Scientist: How does a small helical binder grip a surface where oily side chains lie among many acidic ones? The target is the ankyrin repeat-containing protein YGL242C from Hanseniaspora, and the design is a 64-residue minibinder.

Target: MSTEDSQGASFQEQLLSIPNLDNLSLFQTIEKEINDAEKFSSLINSSKNVQGLPFLYLLCYKAAWDTLNYILDSDTIMLNDEVLTDDINKDSCIHGLMKYCVEEDDVSFAKYILENLIECGFNVKIKNANNLTPLDYYLQKNGNKPDEVVDVLMSTEFKNDIDEGIEIDEFDE

Starting binder: MLSEEEIDEAFMELFLALYAALLDSGMSPKERMKAVLASMSPEGRRRFLERLQRYRDDEEEKRR

A model of the two together, with the target as the first chain:
């Protein structure tokens, strides 16, 4: 007998239905019914569908910005951006966002979401099962064309190298 | 005659093609970046690094 589910579908099942249609209203309903930021954060970070895709990955892959933005603005929800897909792929949520960008050819919106994730401290250097960072993954799938997503990923990943000492004249010798 | 923007884009395309060619090399991303930069002309390296620095400066200005 489930003590956590008074509405038929479990909270996990309800949560995992949110990304496809960006159902912020349902997300907020679950938040209110749980009424415990620690439990809600744990549910968000641990919920995976039957393919092993975490909730946060699905939000990014579906570009569910209303729900993502609500979470990122929250003072109480604690996200784990390093939750990965199953052991076969081990993709981060940012790999999922790059998959969205490639499949939908939507550089502008993907860049916008990506910049907000970076501002919140998300790790762009996570390597998947093929040893690919999100930048590496994007280049492999998108044909090596410069775009604003590449600019964001490259400048973020190599921030310290740019700031600390790659000088142009170092290579002329 | 190519504009400055077209020249910068061409060097970025070259960088990305060379960088992607090293994805299977076993090198770290930093090692790959340095190897590609070492293989480019001085002008190409300068334009690539300045592009990334301009992006970083623009984003910091927006977030003040």
């Amino acid at each position: 007998m489930s003590t956590e589910d008074s509405q038929g579908a479990s909270f996990q099942e309800q949560l995992l239905s949110i990304p496809n249609l960006d159902n912020l209203s349902l997300f907020q309903t679950i938040e209110k019914e749980i009424n415990d930021a620690e439990k809600f954060s744990s549910l968000i970070n641990s919920s995976k569908n039957v393919q092993g895709l975490p909730f946060l990955y699905l939000l990014c892959y579906k570009a569910a910005w209303d729900t993502l933005n609500y979470i990122l603005d929250s003072d109480t929800i604690m996200l784990n951006d390093e939750v990965l897909t199953d052991d076969i792929n081990k993709d981060s949520c940012i790999h999922g966002l790059m998959k969205y960008c490639v499949e939908e050819d939507d550089v502008s919106f993907a860049k916008y979401i990506l910049e907000n994730l970076i501002e919140c401290g998300f790790n762009v250097k996570i390597k998947n099962a093929n040893n690919l960072t999100p930048l590496d993954y994007y280049l492999q799938k998108n044909g090596n064309k410069p775009d604003e997503v590449v600019d964001v990923l490259m400048s973020t990943e190599f921030k310290n190298d740019i700031d600390e000492g790659i000088e142009i004249d170092e290579f002329d010798e | 005659m190519l504009s400055e923007e077209e020249i910068d884009e061409a060097f970025m395309e070259l960088f990305l093609a060379l960088y992607a060619a090293l994805l299977d090399s076993g090198m770290s991303p930093k090692e790959r970046m340095k190897a590609v930069l070492a293989s480019m002309s001085p002008e190409g390296r300068r334009r690539f690094l300045e592009r990334l620095q301009r992006y970083r400066d623009d984003e910091e200005e927006k977030r003040r």

Colleague: It has to cover the oily patches while accommodating their charged neighbours. Every structure and effect here is predicted, and none is measured. Residues numbered above 100 are the target's, and the rest are the binder's.

Scientist: What's the verdict on L37I+A38K+R45I+Y55K?

Colleague: Unfavourable, with weaker predicted binding. Positions 37 and 38 in helix 2 and 45 in helix 3 all leave target Phe171. Arg45's salt bridge to Asp172 goes, as does Tyr55's hydrogen bond to Glu115. Any of these losses could contribute.

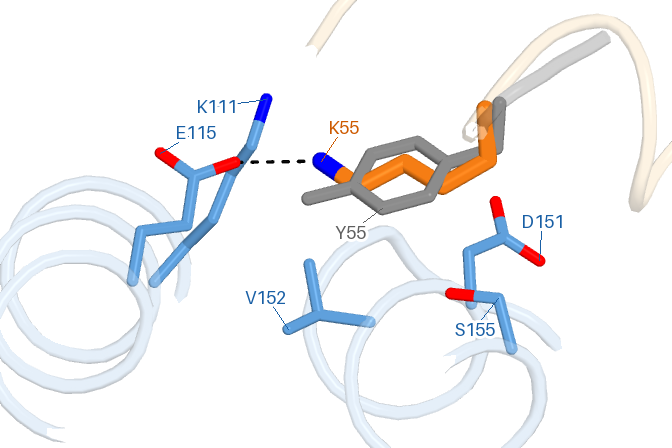
Y55K near target Glu115, Asp151 and Val152, with the old side chain gray, the new one orange and target residues blue. In every panel, a dashed line is a polar contact in that particular model; the description keeps to bonds found in a majority of the models.

Scientist: Would you expect M33F to loosen the binder's hold?

Colleague: No, it's predicted to tighten it. In helix 2, Phe33 keeps methionine's contacts with target Phe158 and Asp161 and adds Met154. The broad ring probably covers this oily patch better, even though the binder loses contact with Phe171. This becomes the current lead.

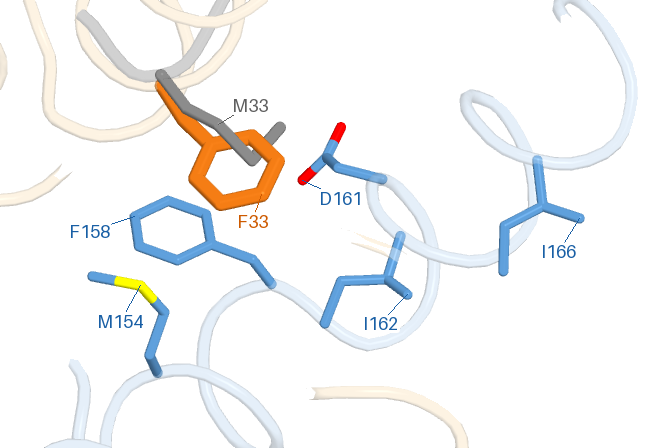
M33F with target Met154, Phe158 and Asp161.

Scientist: Is A17Q an improvement over the current lead?

Colleague: No, it's predicted to be on par, so it isn't kept. Either side chain at this helix 1 position only grazes target Asn144.

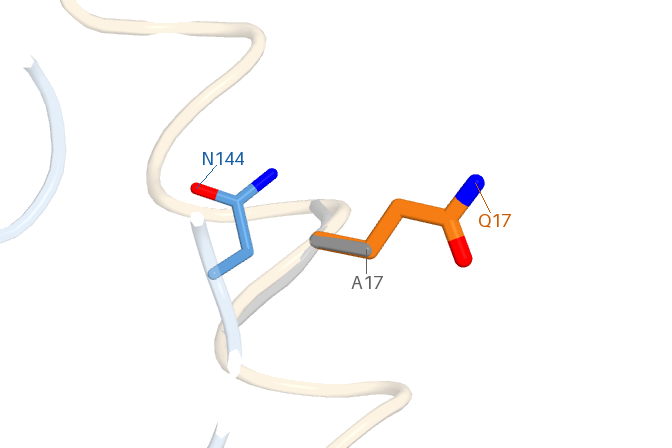
A17Q beside target Asn144.

Scientist: Tell me whether L23V+P29Y+R51D+L52R leaves binding better or worse.

Colleague: Worse, by prediction. Tyr29 gains a hydrogen bond to target Lys125, but Asp51 gives up arginine's salt bridge to Asp151. Arg52 takes over that bridge while losing leucine's contact with Met154, and Tyr19 loses its bond to Asp136. The new polar contacts apparently don't cover the losses.

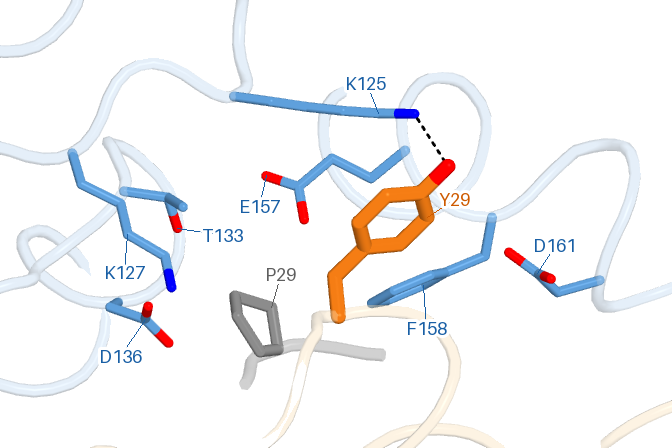
P29Y with target Lys125, Lys127 and Phe158.

Scientist: Could you help me understand how E9Q affects recognition?

Colleague: Predicted recognition is essentially the same, and the current lead stands. Both residues rest against target Pro146 from helix 1, a contact that needs no charge.

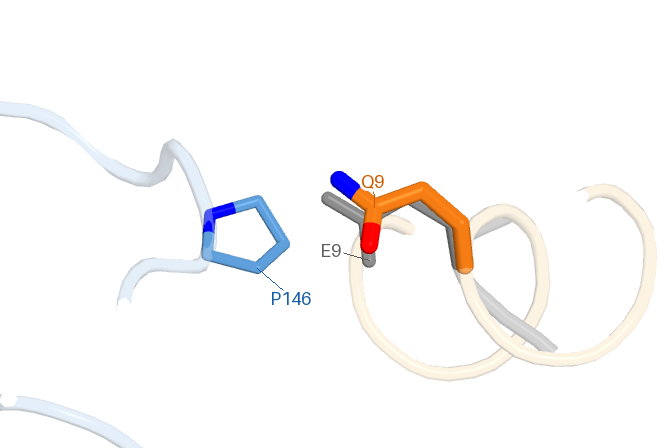
E9Q beside target Pro146.

Scientist: Quick sanity check on L49V+Y55V+E59R: gain, loss, or wash?

Colleague: A predicted gain, and these helix 3 mutations all enter the current lead. Glu59 sits uncomfortably near target Glu115, whereas Arg59 lies against it and hydrogen-bonds to Thr156. Val55 gives up tyrosine's hydrogen bond but adds contact with Ser155, and Val49 keeps leucine's partners. Relieving the repulsion plausibly helps, though this trial doesn't isolate it.

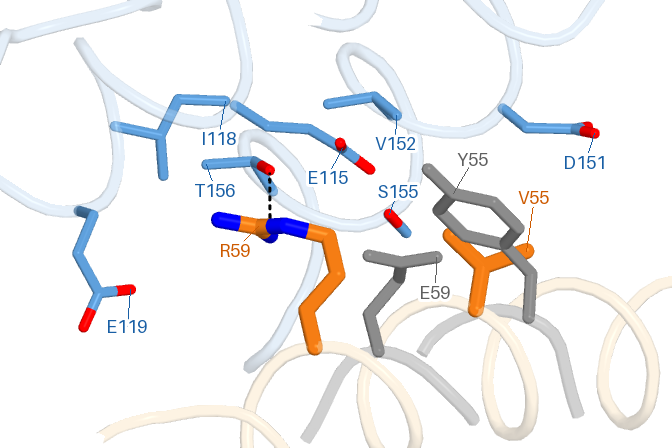
Y55V and E59R with target Glu115, Ser155 and Thr156.

Scientist: What's the verdict on E13S+L16V+K30E+F48V?

Colleague: Favourable: predicted binding improves, and the whole set joins the current lead. Ser13 stays on target Pro146, while Val16 trades Val150 and Met154 for Lys145 in the loop. Val48 leaves Met154 too, but Tyr19 now reaches it and Leu135. Glu30 swaps lysine's bridge to Asp161 for one to Lys125, despite nearby Glu157. Smaller side chains may let helix 1 settle differently, but no single mutation can take the credit.

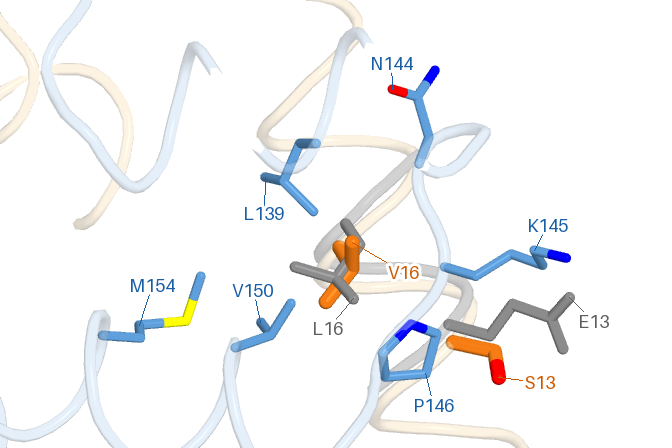
L16V and E13S with target Leu139, Asn144, Lys145 and Pro146.

Scientist: Would you expect R46Y to loosen the hold?

Colleague: No, the modelled hold is about unchanged, so Arg46 stays. It only brushes target Asp169 from helix 3, and tyrosine finds no lasting partner.

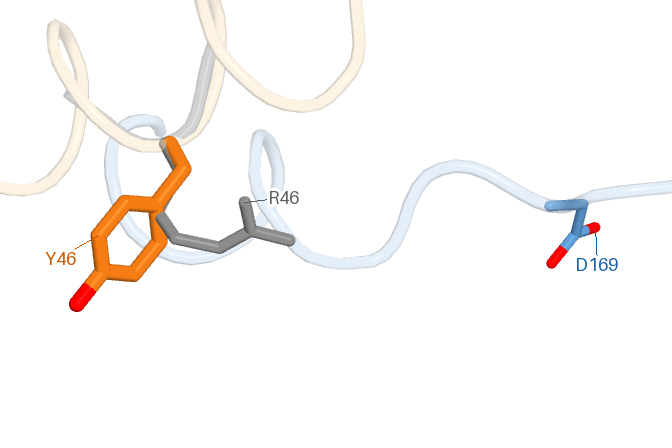
R46Y near target Asp169.

Scientist: Is V16A+R45L+L52V an improvement over the current lead?

Colleague: No, it's predicted to be a large step backward. Ala16 retains only target Pro146. Leu45 loses all of arginine's contacts, including the Asp169 salt bridge and the hydrogen bond to Gly165's backbone. Val52 keeps leucine's partners, so I suspect the other positions more.

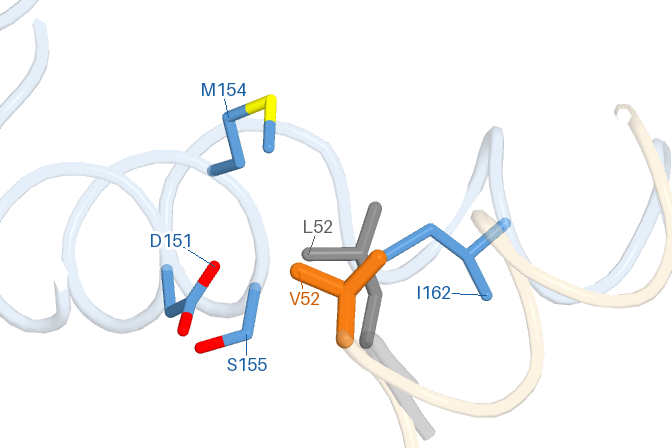
L52V with target Met154, Ser155 and Ile162.

Scientist: Does E30V+F33A+L37I+V49A leave binding better or worse?

Colleague: Neither; predicted binding is about equal, and the current lead stays. Ala33 keeps only target Phe158, Ala49 largely withdraws, and Val30 loses the Lys125 bridge. However, Ile37 now covers Ile162 and Ile166, and Phe15 reaches Ile162. These neighbours may compensate for the missing ring.

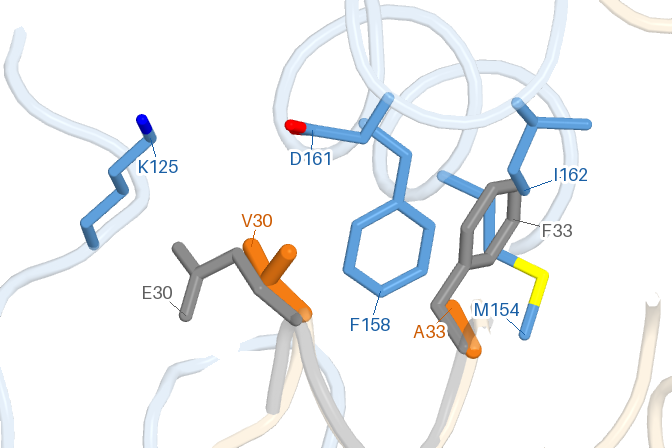
F33A and E30V with target Lys125, Met154, Phe158 and Ile162.

Scientist: I wonder how R63F affects recognition.

Colleague: It looks essentially the same in the prediction, so it isn't adopted. At the end of helix 3, the salt bridge to target Glu119 gives way to ring contacts with Glu115, Asn116 and Glu119, possibly an even trade.

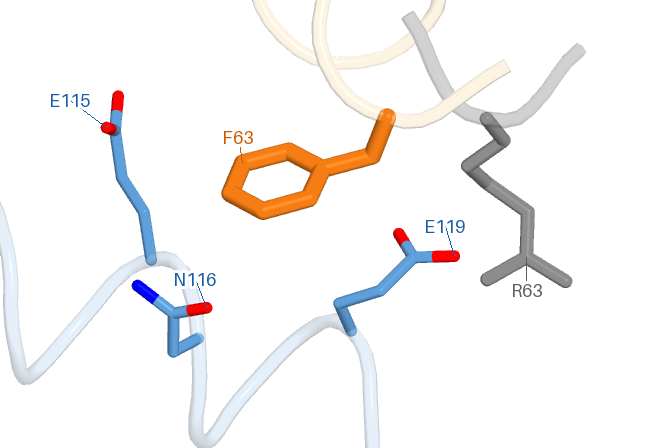
R63F with target Glu115, Asn116 and Glu119.

Scientist: F15L+Y19F+F33E: gain, loss, or wash?

Colleague: A predicted loss. Glu33 leaves target Met154 and Ile162 and puts negative charge beside Glu157 and Asp161, a likely penalty. Phe19 also loses Leu139 and the hydrogen bond to Asp136, while Leu15 stays on Met154 and adds Phe158.

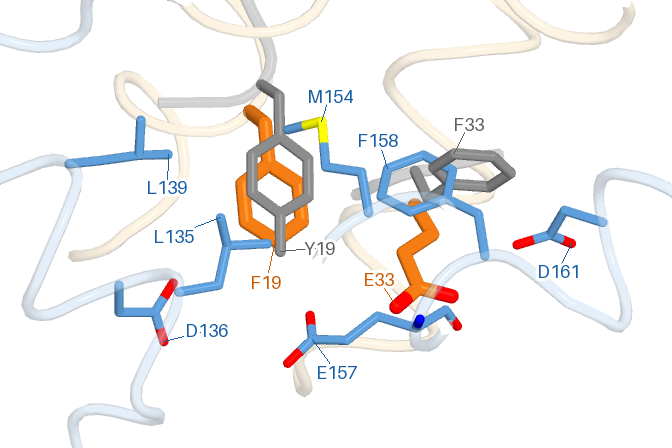
Y19F and F33E with target Asp136, Glu157, Phe158 and Asp161.

Scientist: And the verdict on S13E+Y19F+E30K+F33M?

Colleague: Neutral. Predicted binding is about unchanged, and nothing carries forward. Phe19 keeps tyrosine's oily partners, so the bond to target Asp136 seems dispensable here. Met33 covers less than the ring, Lys30 bridges to Asp161 again, and Glu13 stays on Pro146. The contacts don't explain why undoing M33F costs nothing in this combination.

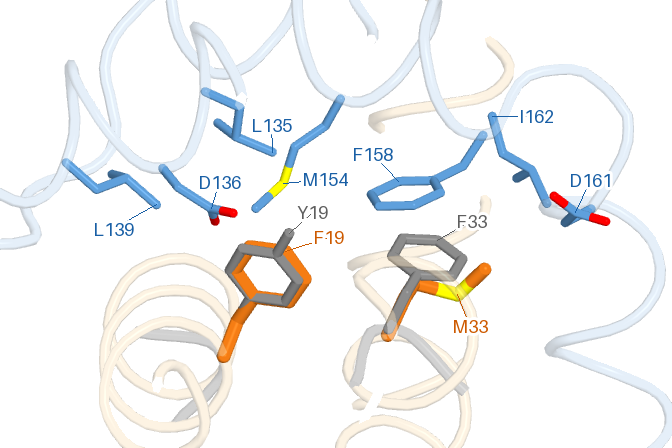
Y19F and F33M with target Leu135, Asp136, Met154 and Phe158.

Scientist: Would you expect S13A+L23I+R63G to loosen the hold?

Colleague: No, the computed hold is much the same, and the current lead remains. Ala13 still meets target Pro146, and Ile23 in helix 1 exchanges Leu132 for Gln140. Gly63 gives up the Glu119 bridge, which suggests that it contributes little.

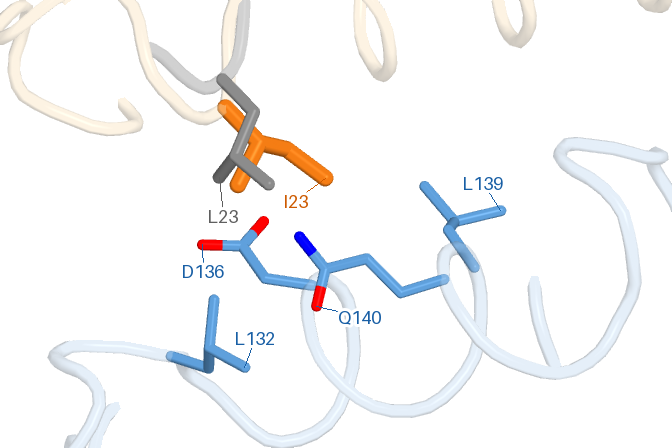
L23I with target Leu132, Asp136 and Gln140.

Scientist: Is M12V+Y19E+V49L an improvement?

Colleague: No, a predicted step backward. Val12 and Leu49 keep their predecessors' partners. Glu19, though, loses the ring's contacts with target Leu135, Leu139, Met154 and Phe158 and faces the like charge of Asp136. That makes it the likeliest cause.

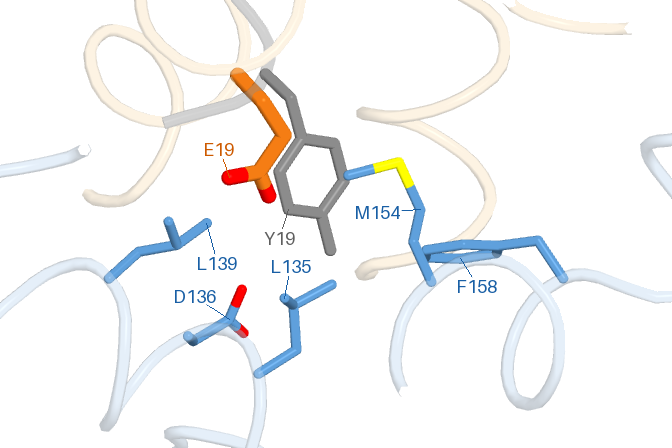
Y19E with target Leu135, Asp136, Leu139, Met154 and Phe158.

Scientist: Tell me whether F33S+R56K+R59Y binds better or worse.

Colleague: Far worse, in the prediction. Ser33 hydrogen-bonds to target Asp161 but leaves Met154 and Ile162. Lys56 loses arginine's bridge to Asp163 and its bond to Lys159's backbone, perhaps for lack of reach. Tyr59 trades Thr156 for backbone bonds at Glu115 and Glu119. Since Ala33 is tolerated in another combination, the helix 3 mutations may well share the blame.

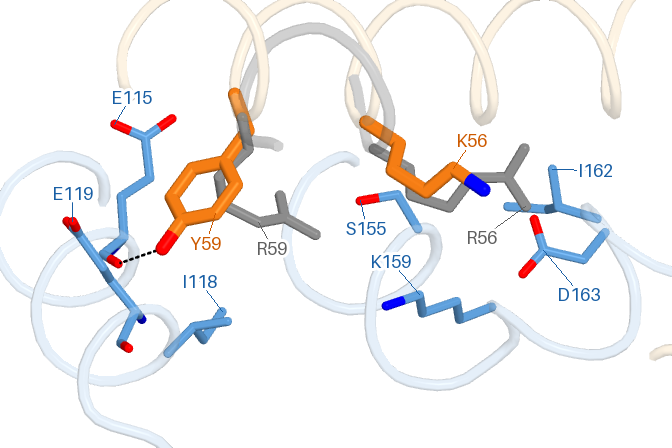
R59Y and R56K with target Glu115, Glu119, Lys159 and Asp163.

Scientist: Help me understand what F33N+L37Q+R51K+R63E does to recognition.

Colleague: Predicted recognition suffers badly. No reliable bound arrangement emerges, so the new contacts are unknown. Judging from the current lead, Asn33 and Gln37 would bring polar groups toward an oily stretch, Lys51 might alter the Asp151 bridge, and Glu63 would face target Glu119.

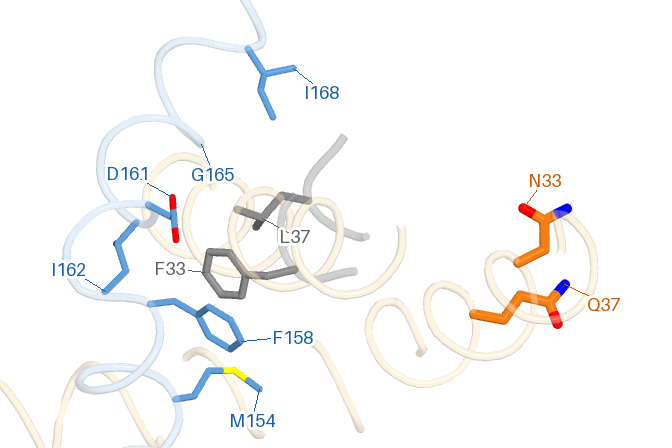
F33N and L37Q laid onto the earlier design's pose, with target Met154, Phe158, Ile162 and Ile168.

Scientist: Which design comes out best overall?

Colleague: The one carrying E13S+L16V+K30E+M33F+F48V+L49V+Y55V+E59R. It is predicted to bind far better than the start, with a confidently modelled interface.

Final binder: MLSEEEIDEAFMSLFVALYAALLDSGMSPEERFKAVLASMSPEGRRRVVERLQRVRDDREEKRR

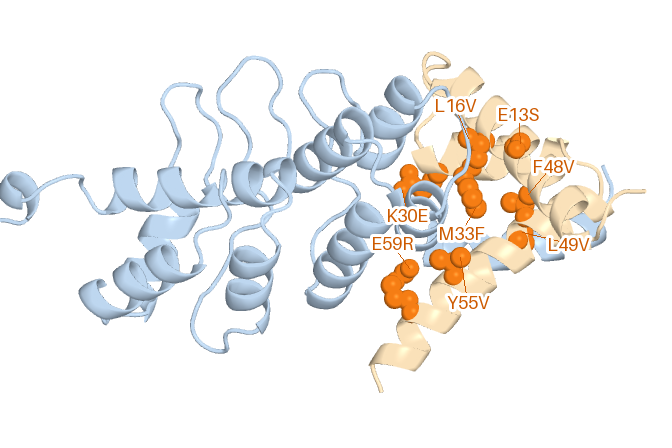
The whole final complex, with the target pale blue, the binder pale orange and side chains that differ from the start as orange spheres.

Scientist: So what does this target want from a binder?

Colleague: The predictions favor nonpolar cover over target Leu135, Leu139, Met154, Phe158 and Ile162. That means an aromatic ring at binder position 19, leucine at 52, and valine at 16 beside the loop. Phenylalanine suits 33, although smaller nonpolar residues pass in some combinations. Along helix 3, they favor a compact valine at 55 and arginines at 45, 51, 56 and 59, facing Asp169, Asp151, Asp163 and the Glu115–Thr156 area. Positions 9, 13, 17, 46 and 63 look tolerant.

Most of this evidence comes from combined mutations, so it is tentative for any one position. The predictions argue against acid at 19, polar or acidic residues at 33, and giving up those arginines' salt bridges and hydrogen bonds.